Mutating a helical minibinder against a DUF1318 protein

The surface covered by this binder is mostly helical. It combines a nonpolar patch of methionine, isoleucine, alanine and leucine with charged neighbors and a nearby loop that carries an aspartate. It belongs to a DUF1318 domain-containing protein from Alphaproteobacteria, and the binder is a pair of helices totaling 72 residues.

Target sequence: MKKFIQTTLMAAIITGFAIGSAFAMDLSSAKSSGLIGEKPNGLVEATLPNPSADITDLVNTTNAGRLDVYKQMADKQAIPLKEVQAIAAQKIYDLAQPGEFLMKNGKWVKK

Starting binder: SKREERIKKIQITFEIFLLLIPEKIRDFRSKIKRSKSGDKKEIKKLVNELIDEIKDIFKVFLDFVEEELKAD

In silico complex, binder last:
Amino acid sequence: MKKFIQTTLMAAIITGFAIGSAFAMDLSSAKSSGLIGEKPNGLVEATLPNPSADITDLVNTTNAGRLDVYKQMADKQAIPLKEVQAIAAQKIYDLAQPGEFLMKNGKWVKK
Amino acid sequence: SKREERIKKIQITFEIFLLLIPEKIRDFRSKIKRSKSGDKKEIKKLVNELIDEIKDIFKVFLDFVEEELKAD
């Protein structure tokens, strides 16, 4: 009974999400489309000049959230921020899907 | 000690992977927001994709831990 109620709740939540944000892009879609890439400092960046406002907002929001966590980890572990960022970049590069852009030696390279 | 540095490295790596999960959930919420109302097939697809992405994160973490514990 309760399991069926949770399925119905999910369907009802779906009904409430009909918001006209057809132009908004999420991070995974931007990365698979090649519009955002991963950097060796564990942050993201637009791959093309003059990115749209949506891409710029996504980049800024993602980087702000990541830096906040990197700073907390650096403080907690008593290690340099740049070391946390380098470790993060390494793991993010490992998780990147084929075709996603990674910055290597200052250049965008598809995984 | 070498063991302490290895354990610290594992802890840092785990916290980095935990950082990525909220990003995947944010992406899922954005995709749900863009999907058409009442499309149960699309919602089920998005839920399965989210679960697969989280599984992949943990698989990569476990592979990393295995490699760290093999180092002599």

All structures and binding effects here are computed predictions; none is measured. Each variant is built on the incumbent, the best design so far, and compared with it. Mutated residues always belong to the binder, and their contact partners to the target.

The first variant combines F17→N, D27→K and K33→W. F17 rests against target K91 and L95, D27 hydrogen-bonds to target L27 and S28 beside the like-charged D26, and K33 has no steady partner. Computed binding goes down sharply. No reliable pose emerges, so contacts cannot show which mutation is responsible.

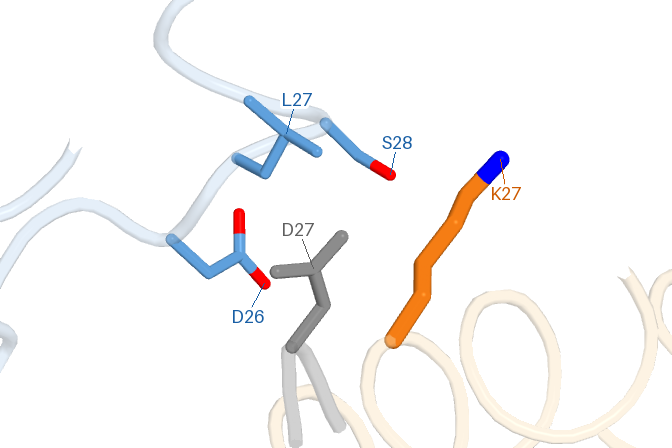
D27→K beside target D26, L27 and S28, with the old side chain gray, the new one orange and target residues blue. Here and below, any dashes link polar atoms that lie close in one sampled model; the description keeps to bonds found in a majority of the models.

Next come K9→L, E15→N, V60→Y and K70→A. Neither lysine engages the target, E15 meets target M73 and forms a salt bridge with K76, and V60 touches target L95. The variant is predicted to bind better and becomes the incumbent. L9 reaches target I87, while Y60 lies across K91, D94 and L95 and hydrogen-bonds to D94. These additions may outweigh the salt bridge that N15 gives up. The binder also gains contacts with I5 and L9 in the target's nonpolar N-terminal segment.

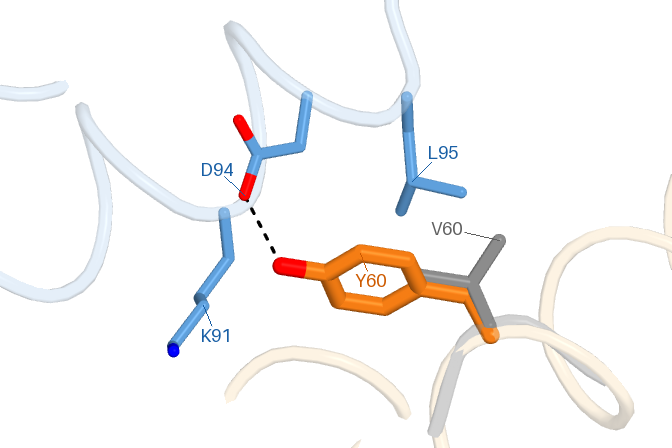
V60→Y near target K91, D94 and L95, with the old binder overlaid on the new pose.

L18→T, L20→W, F28→D and S30→Y alter residues that contact target T8, I92, F17 and the F23 backbone, respectively. The set is computed to be strongly unfavorable. W20 and Y30 find additional partners, but T18 disengages and D28 only grazes target I13. Placing a charge against a nonpolar segment is one plausible cost.

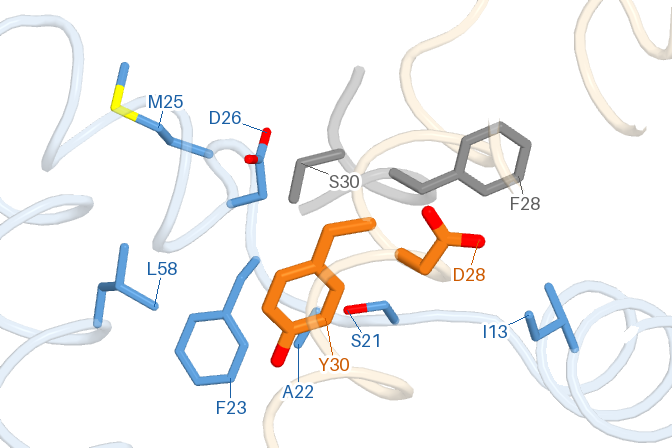
S30→Y and F28→D among target residues including I13, F23 and D26.

Another variant carries L9→Q, N15→V, L20→M and R29→L. The first three sites touch target I87, M73 and I92, and R29 hydrogen-bonds to the target backbone at F17 and G20. It is far inferior by the score. Q9 scarcely reaches I87, M20 shifts to L95, and leucine cannot supply arginine's hydrogen bonds, so several losses probably add up.

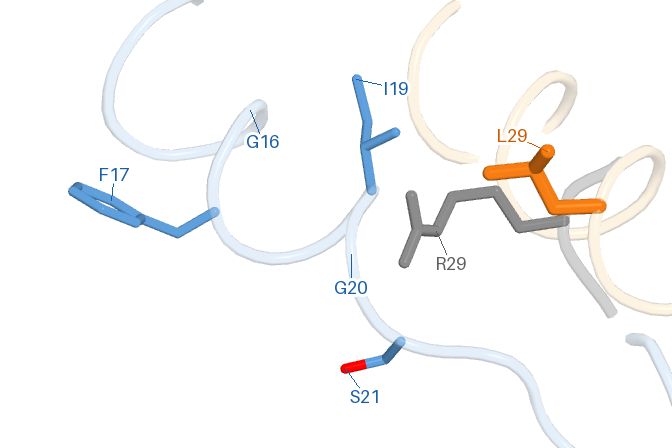
R29→L beside target F17, G20 and their neighbors.

K8→T and L9→M are tried with L50→Q and I54→K. K8 brushes target Q77 and I79, L9 sits on target I87, L50 has no steady partner, and I54 meets target L9 and I13. Predicted binding is much worse, and the binder cannot be placed with confidence. Polar side chains at 50 and 54 may disrupt the nonpolar face of the second helix.

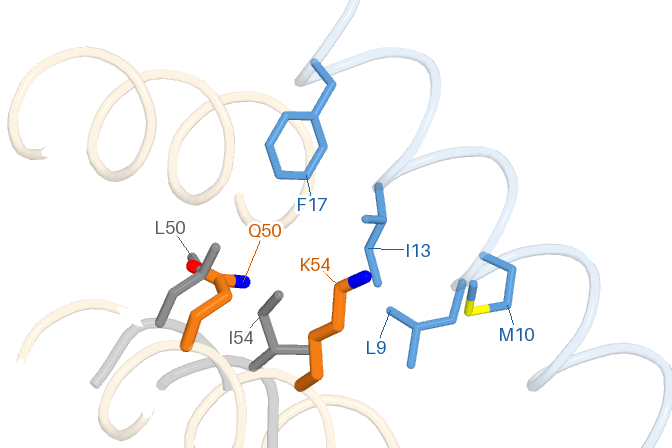
I54→K and L50→Q near target L9, M10, I13 and F17, with the variant overlaid on the earlier pose.

The next mutations are I25→L, K33→F and I57→L. I25 lies against target I13, G16 and F17, K33 skims A22, and I57 touches L95. Together they are predicted to be harmless but no improvement, so the incumbent stays. L57 retains its contact. L25 loses its partners, and binder F14 and L18 leave the target's N-terminus, which suggests that some contacts with this segment are dispensable.

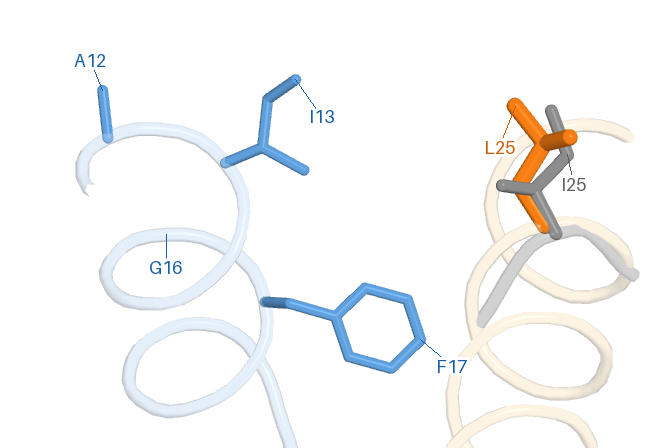
I25→L beside target A12, I13, G16 and F17.

I25→H revisits that site alongside Y60→W and F64→I. Y60 spans target K91, D94 and L95, and F64 leans on K91. Computed binding goes down. H25 has no steady partner, I64 hardly reaches K91, and W60 keeps only L95. Tryptophan lacks tyrosine's hydroxyl, and the missing hydrogen bond to D94 may contribute.

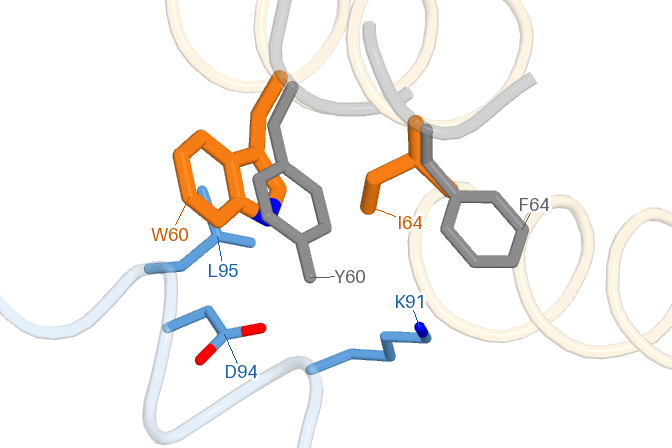
Y60→W and F64→I against target K91, D94 and L95.

D27→K returns, paired with I57→W. D27 bonds to the target backbone beside D26, and I57 rests on target L95. The pair is predicted to be very harmful. Lysine might seem a natural partner for D26, but K27 forms no salt bridge and forfeits the backbone hydrogen bonds. W57, perhaps too bulky, loses L95. Either change could explain the decline.

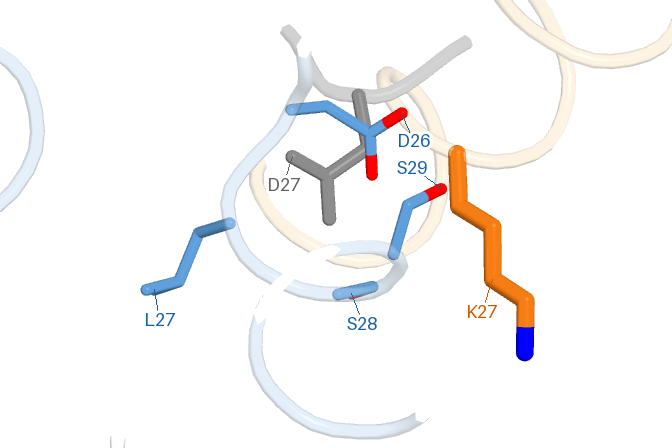
D27→K beside target D26, L27, S28 and S29.

A further variant joins K8→T, I12→F and D27→M. K8 lightly contacts target Q77 and I79, I12 fits against Q77 and I87, and D27 holds the backbone of L27 and S28. It is predicted to bind far worse and yields no dependable pose. Crowding at 12 or lost hydrogen bonding at 27 is possible, but neither can be confirmed.

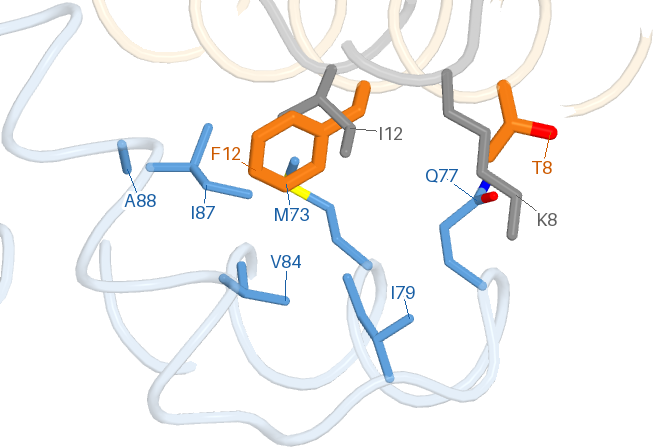
I12→F and K8→T near target M73, Q77, I79 and I87.

F14→Y and I54→D both face the target's N-terminal segment, where F14 touches F4 and T8, and I54 touches L9 and I13. The combination is computed to be unfavorable. Neither new residue keeps a steady contact. Because the F14 contacts vanish without penalty in an earlier variant, the charge at 54 is the likelier cause.

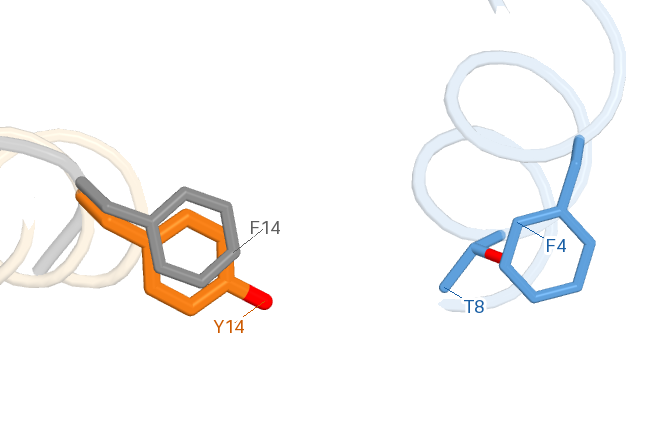
F14→Y beside target F4 and T8.

Q11→F, L20→Y, L50→I and F58→Y follow. Q11 hydrogen-bonds to target Q77, L20 contacts I92, L50 has no steady partner, and F58 covers target I5 and L9. This variant is inferior by the score. F11 still touches Q77 but cannot hydrogen-bond to it, and Y20 leaves I92 for L95 and a bond to target K31. The new contacts apparently do not repay the losses.

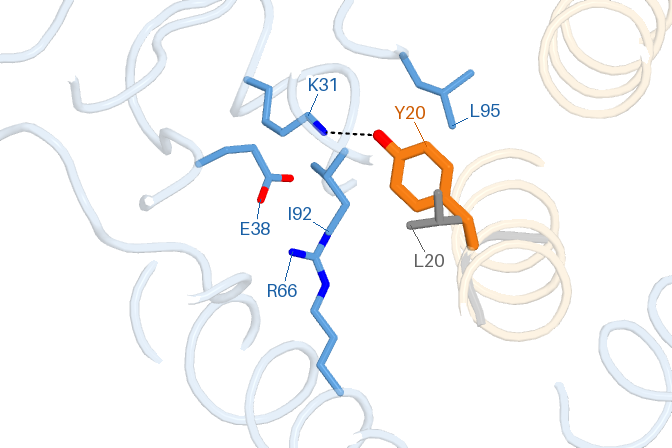
L20→Y among target residues including K31, I92 and L95.

L9→H and R29→E change the residues lying on target I87 and on the backbone of target F17 and G20. The pair is predicted to be harmful. H9 still meets I87, though with a more polar surface, and E29 keeps a backbone bond only to G20. Arginine, a versatile hydrogen-bond donor, may suit this stretch better.

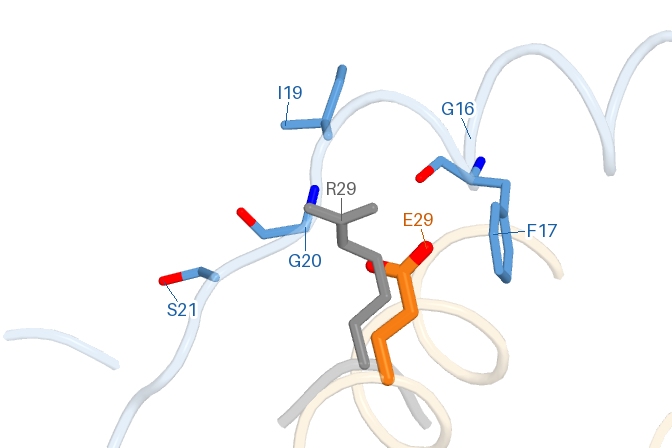
R29→E beside target G16, F17, I19, G20 and S21.

In the next variant, F14→I accompanies R29→Q and R34→K. F14 touches target F4 and T8, R29 bonds to the target backbone, and R34 engages A24 and D26. Computed binding falls. K34 preserves the hydrogen bond and salt bridge, whereas I14 disengages and Q29 makes only glancing contact, again hinting that arginine matters at 29.

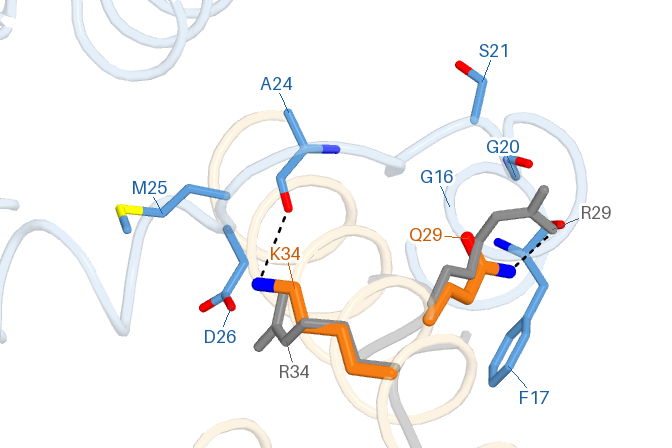
R29→Q and R34→K near target F17, G20, A24 and D26.

D27→S is then paired with V47→T. D27 sits against the like-charged target D26, and V47 makes no steady contact. Computed binding goes up, and both mutations pass into the incumbent. S27 hydrogen-bonds to D26 and the S28 backbone, binder R34 gains a bond to target S29, and T47 remains unengaged. Serine probably relieves repulsion while keeping a short hydrogen-bonding group, which lysine and methionine lack, although its effect is not isolated.

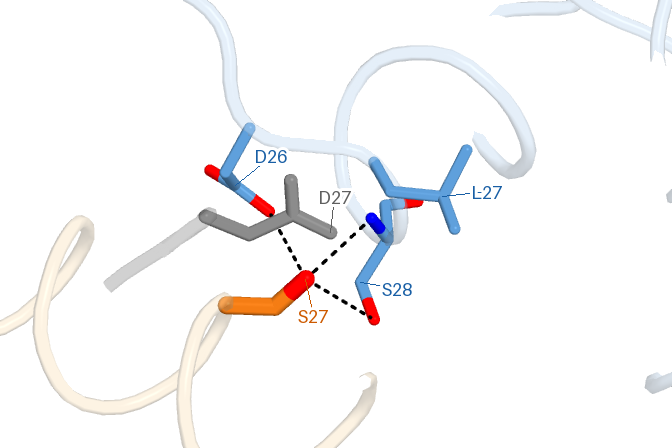
D27→S beside target D26, L27 and S28.

Q11→N, K33→W and R34→L come next. Q11 bonds to target Q77, K33 now touches I19, and R34 engages F23, A24, D26 and S29. The variant is predicted to bind worse. W33 finds G20, but the shorter N11 scarcely reaches Q77, and L34 only brushes A24. The lost salt bridge and hydrogen bonds are the likely cost.

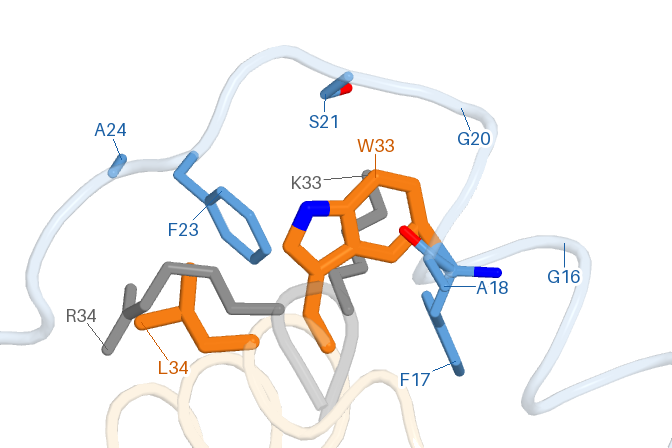
R34→L and K33→W near target G20, F23 and A24.

Another set comprises Q11→E, S35→A, S37→P and D56→E. Q11 bonds to target Q77, the two loop serines have no steady partners, and D56 grazes L95 and Q97. Computed binding is essentially unchanged, and the incumbent stands. E11 keeps its bond and E56 adds one to Q97, perhaps offset by the loss of bonds from binder S27 to target D26 and from binder R34 to target S29.

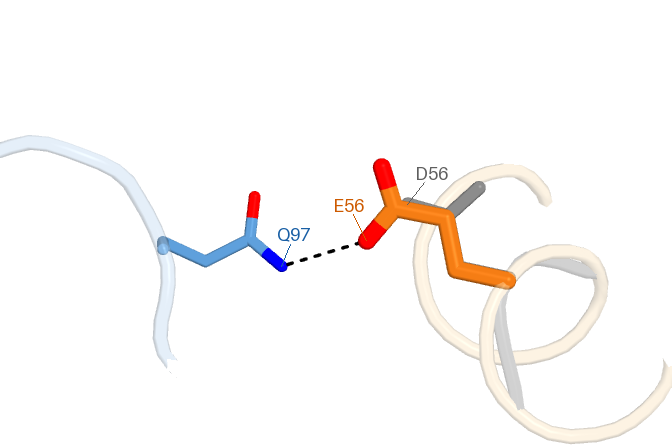
D56→E beside target Q97.

D56→E appears again, with F17→M and P22→K. Binder F17 lies on target K91 and L95, P22 has no steady partner, and D56 just reaches L95 and Q97. This variant is superior by the score, and all three mutations are kept. E56 bonds to Q97, while M17 and K22 make no steady contact. That bond also forms in the preceding variant, so it does not readily explain the gain. Removing a proline from the first helix may help, since proline interrupts helical hydrogen bonding.

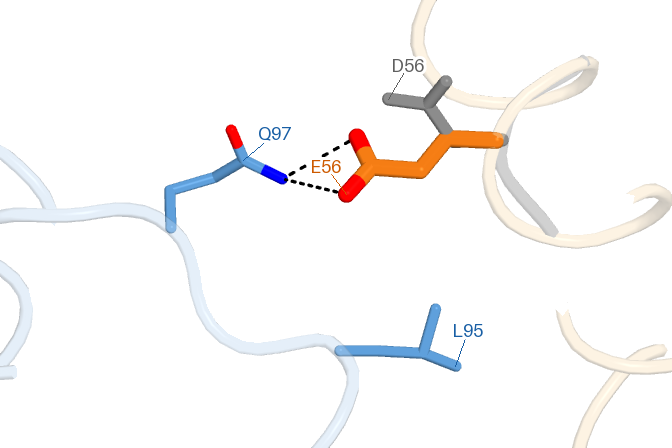
D56→E near target L95 and Q97, with the old binder overlaid on the new pose.

I16→M, L19→S, L20→V and E23→D run along the first helix. I16 nestles among target M73, I87, A88 and K91; L19 meets R66 and Y70; L20 touches I92; and E23 contacts L27 and pairs with R66. The set is computed to be highly unfavorable, leaving no trustworthy pose. Reshaping one central side chain and shortening three probably removes too much of the fit.

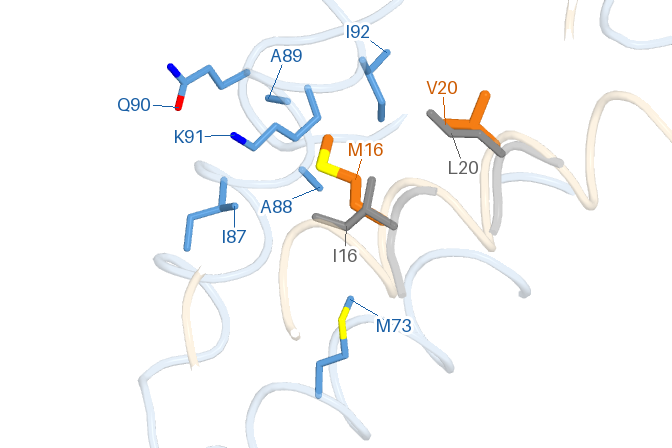
I16→M and L20→V near target M73, I87, A88, K91 and I92, with the variant overlaid on the earlier pose.

The best design therefore carries K9→L, E15→N, F17→M, P22→K, D27→S, V47→T, D56→E, V60→Y and K70→A. It is predicted to bind far better than the starting binder, and its interface is modelled with confidence.

Final binder: SKREERIKLIQITFNIMLLLIKEKIRSFRSKIKRSKSGDKKEIKKLTNELIDEIKEIFKYFLDFVEEELAAD

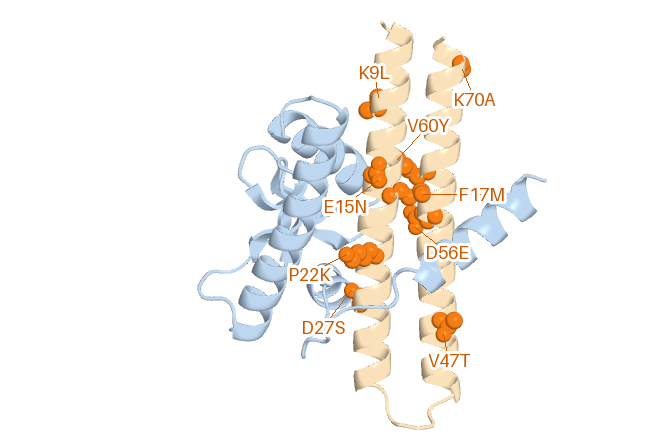
The final complex, with the target pale blue, the binder pale orange and side chains that differ from the start as orange spheres.

Against this target, the predictions favor an aliphatic stripe on the binder's first helix: L9, I12, I16, L19 and L20, covering target Y70, M73, I87, A88 and I92. On the second helix they favor isoleucine or leucine at 57 against target L95, and tyrosine at 60, which both packs and bonds to target D94. Polar contacts surround this core. Binder Q11 pairs with target Q77, E23 with R66 and E56 with Q97, while target D26 is best met by a small neutral serine at 27 and an arginine at 34.

The predictions disfavor variants that replace L20 or R29, put a polar residue at 9, place a long side chain at 27, introduce charge at 28 or 54, or install tryptophan at 57 or 60. Proline within the first helix also seems best avoided. Because every variant changes several residues, each of these preferences remains an inference.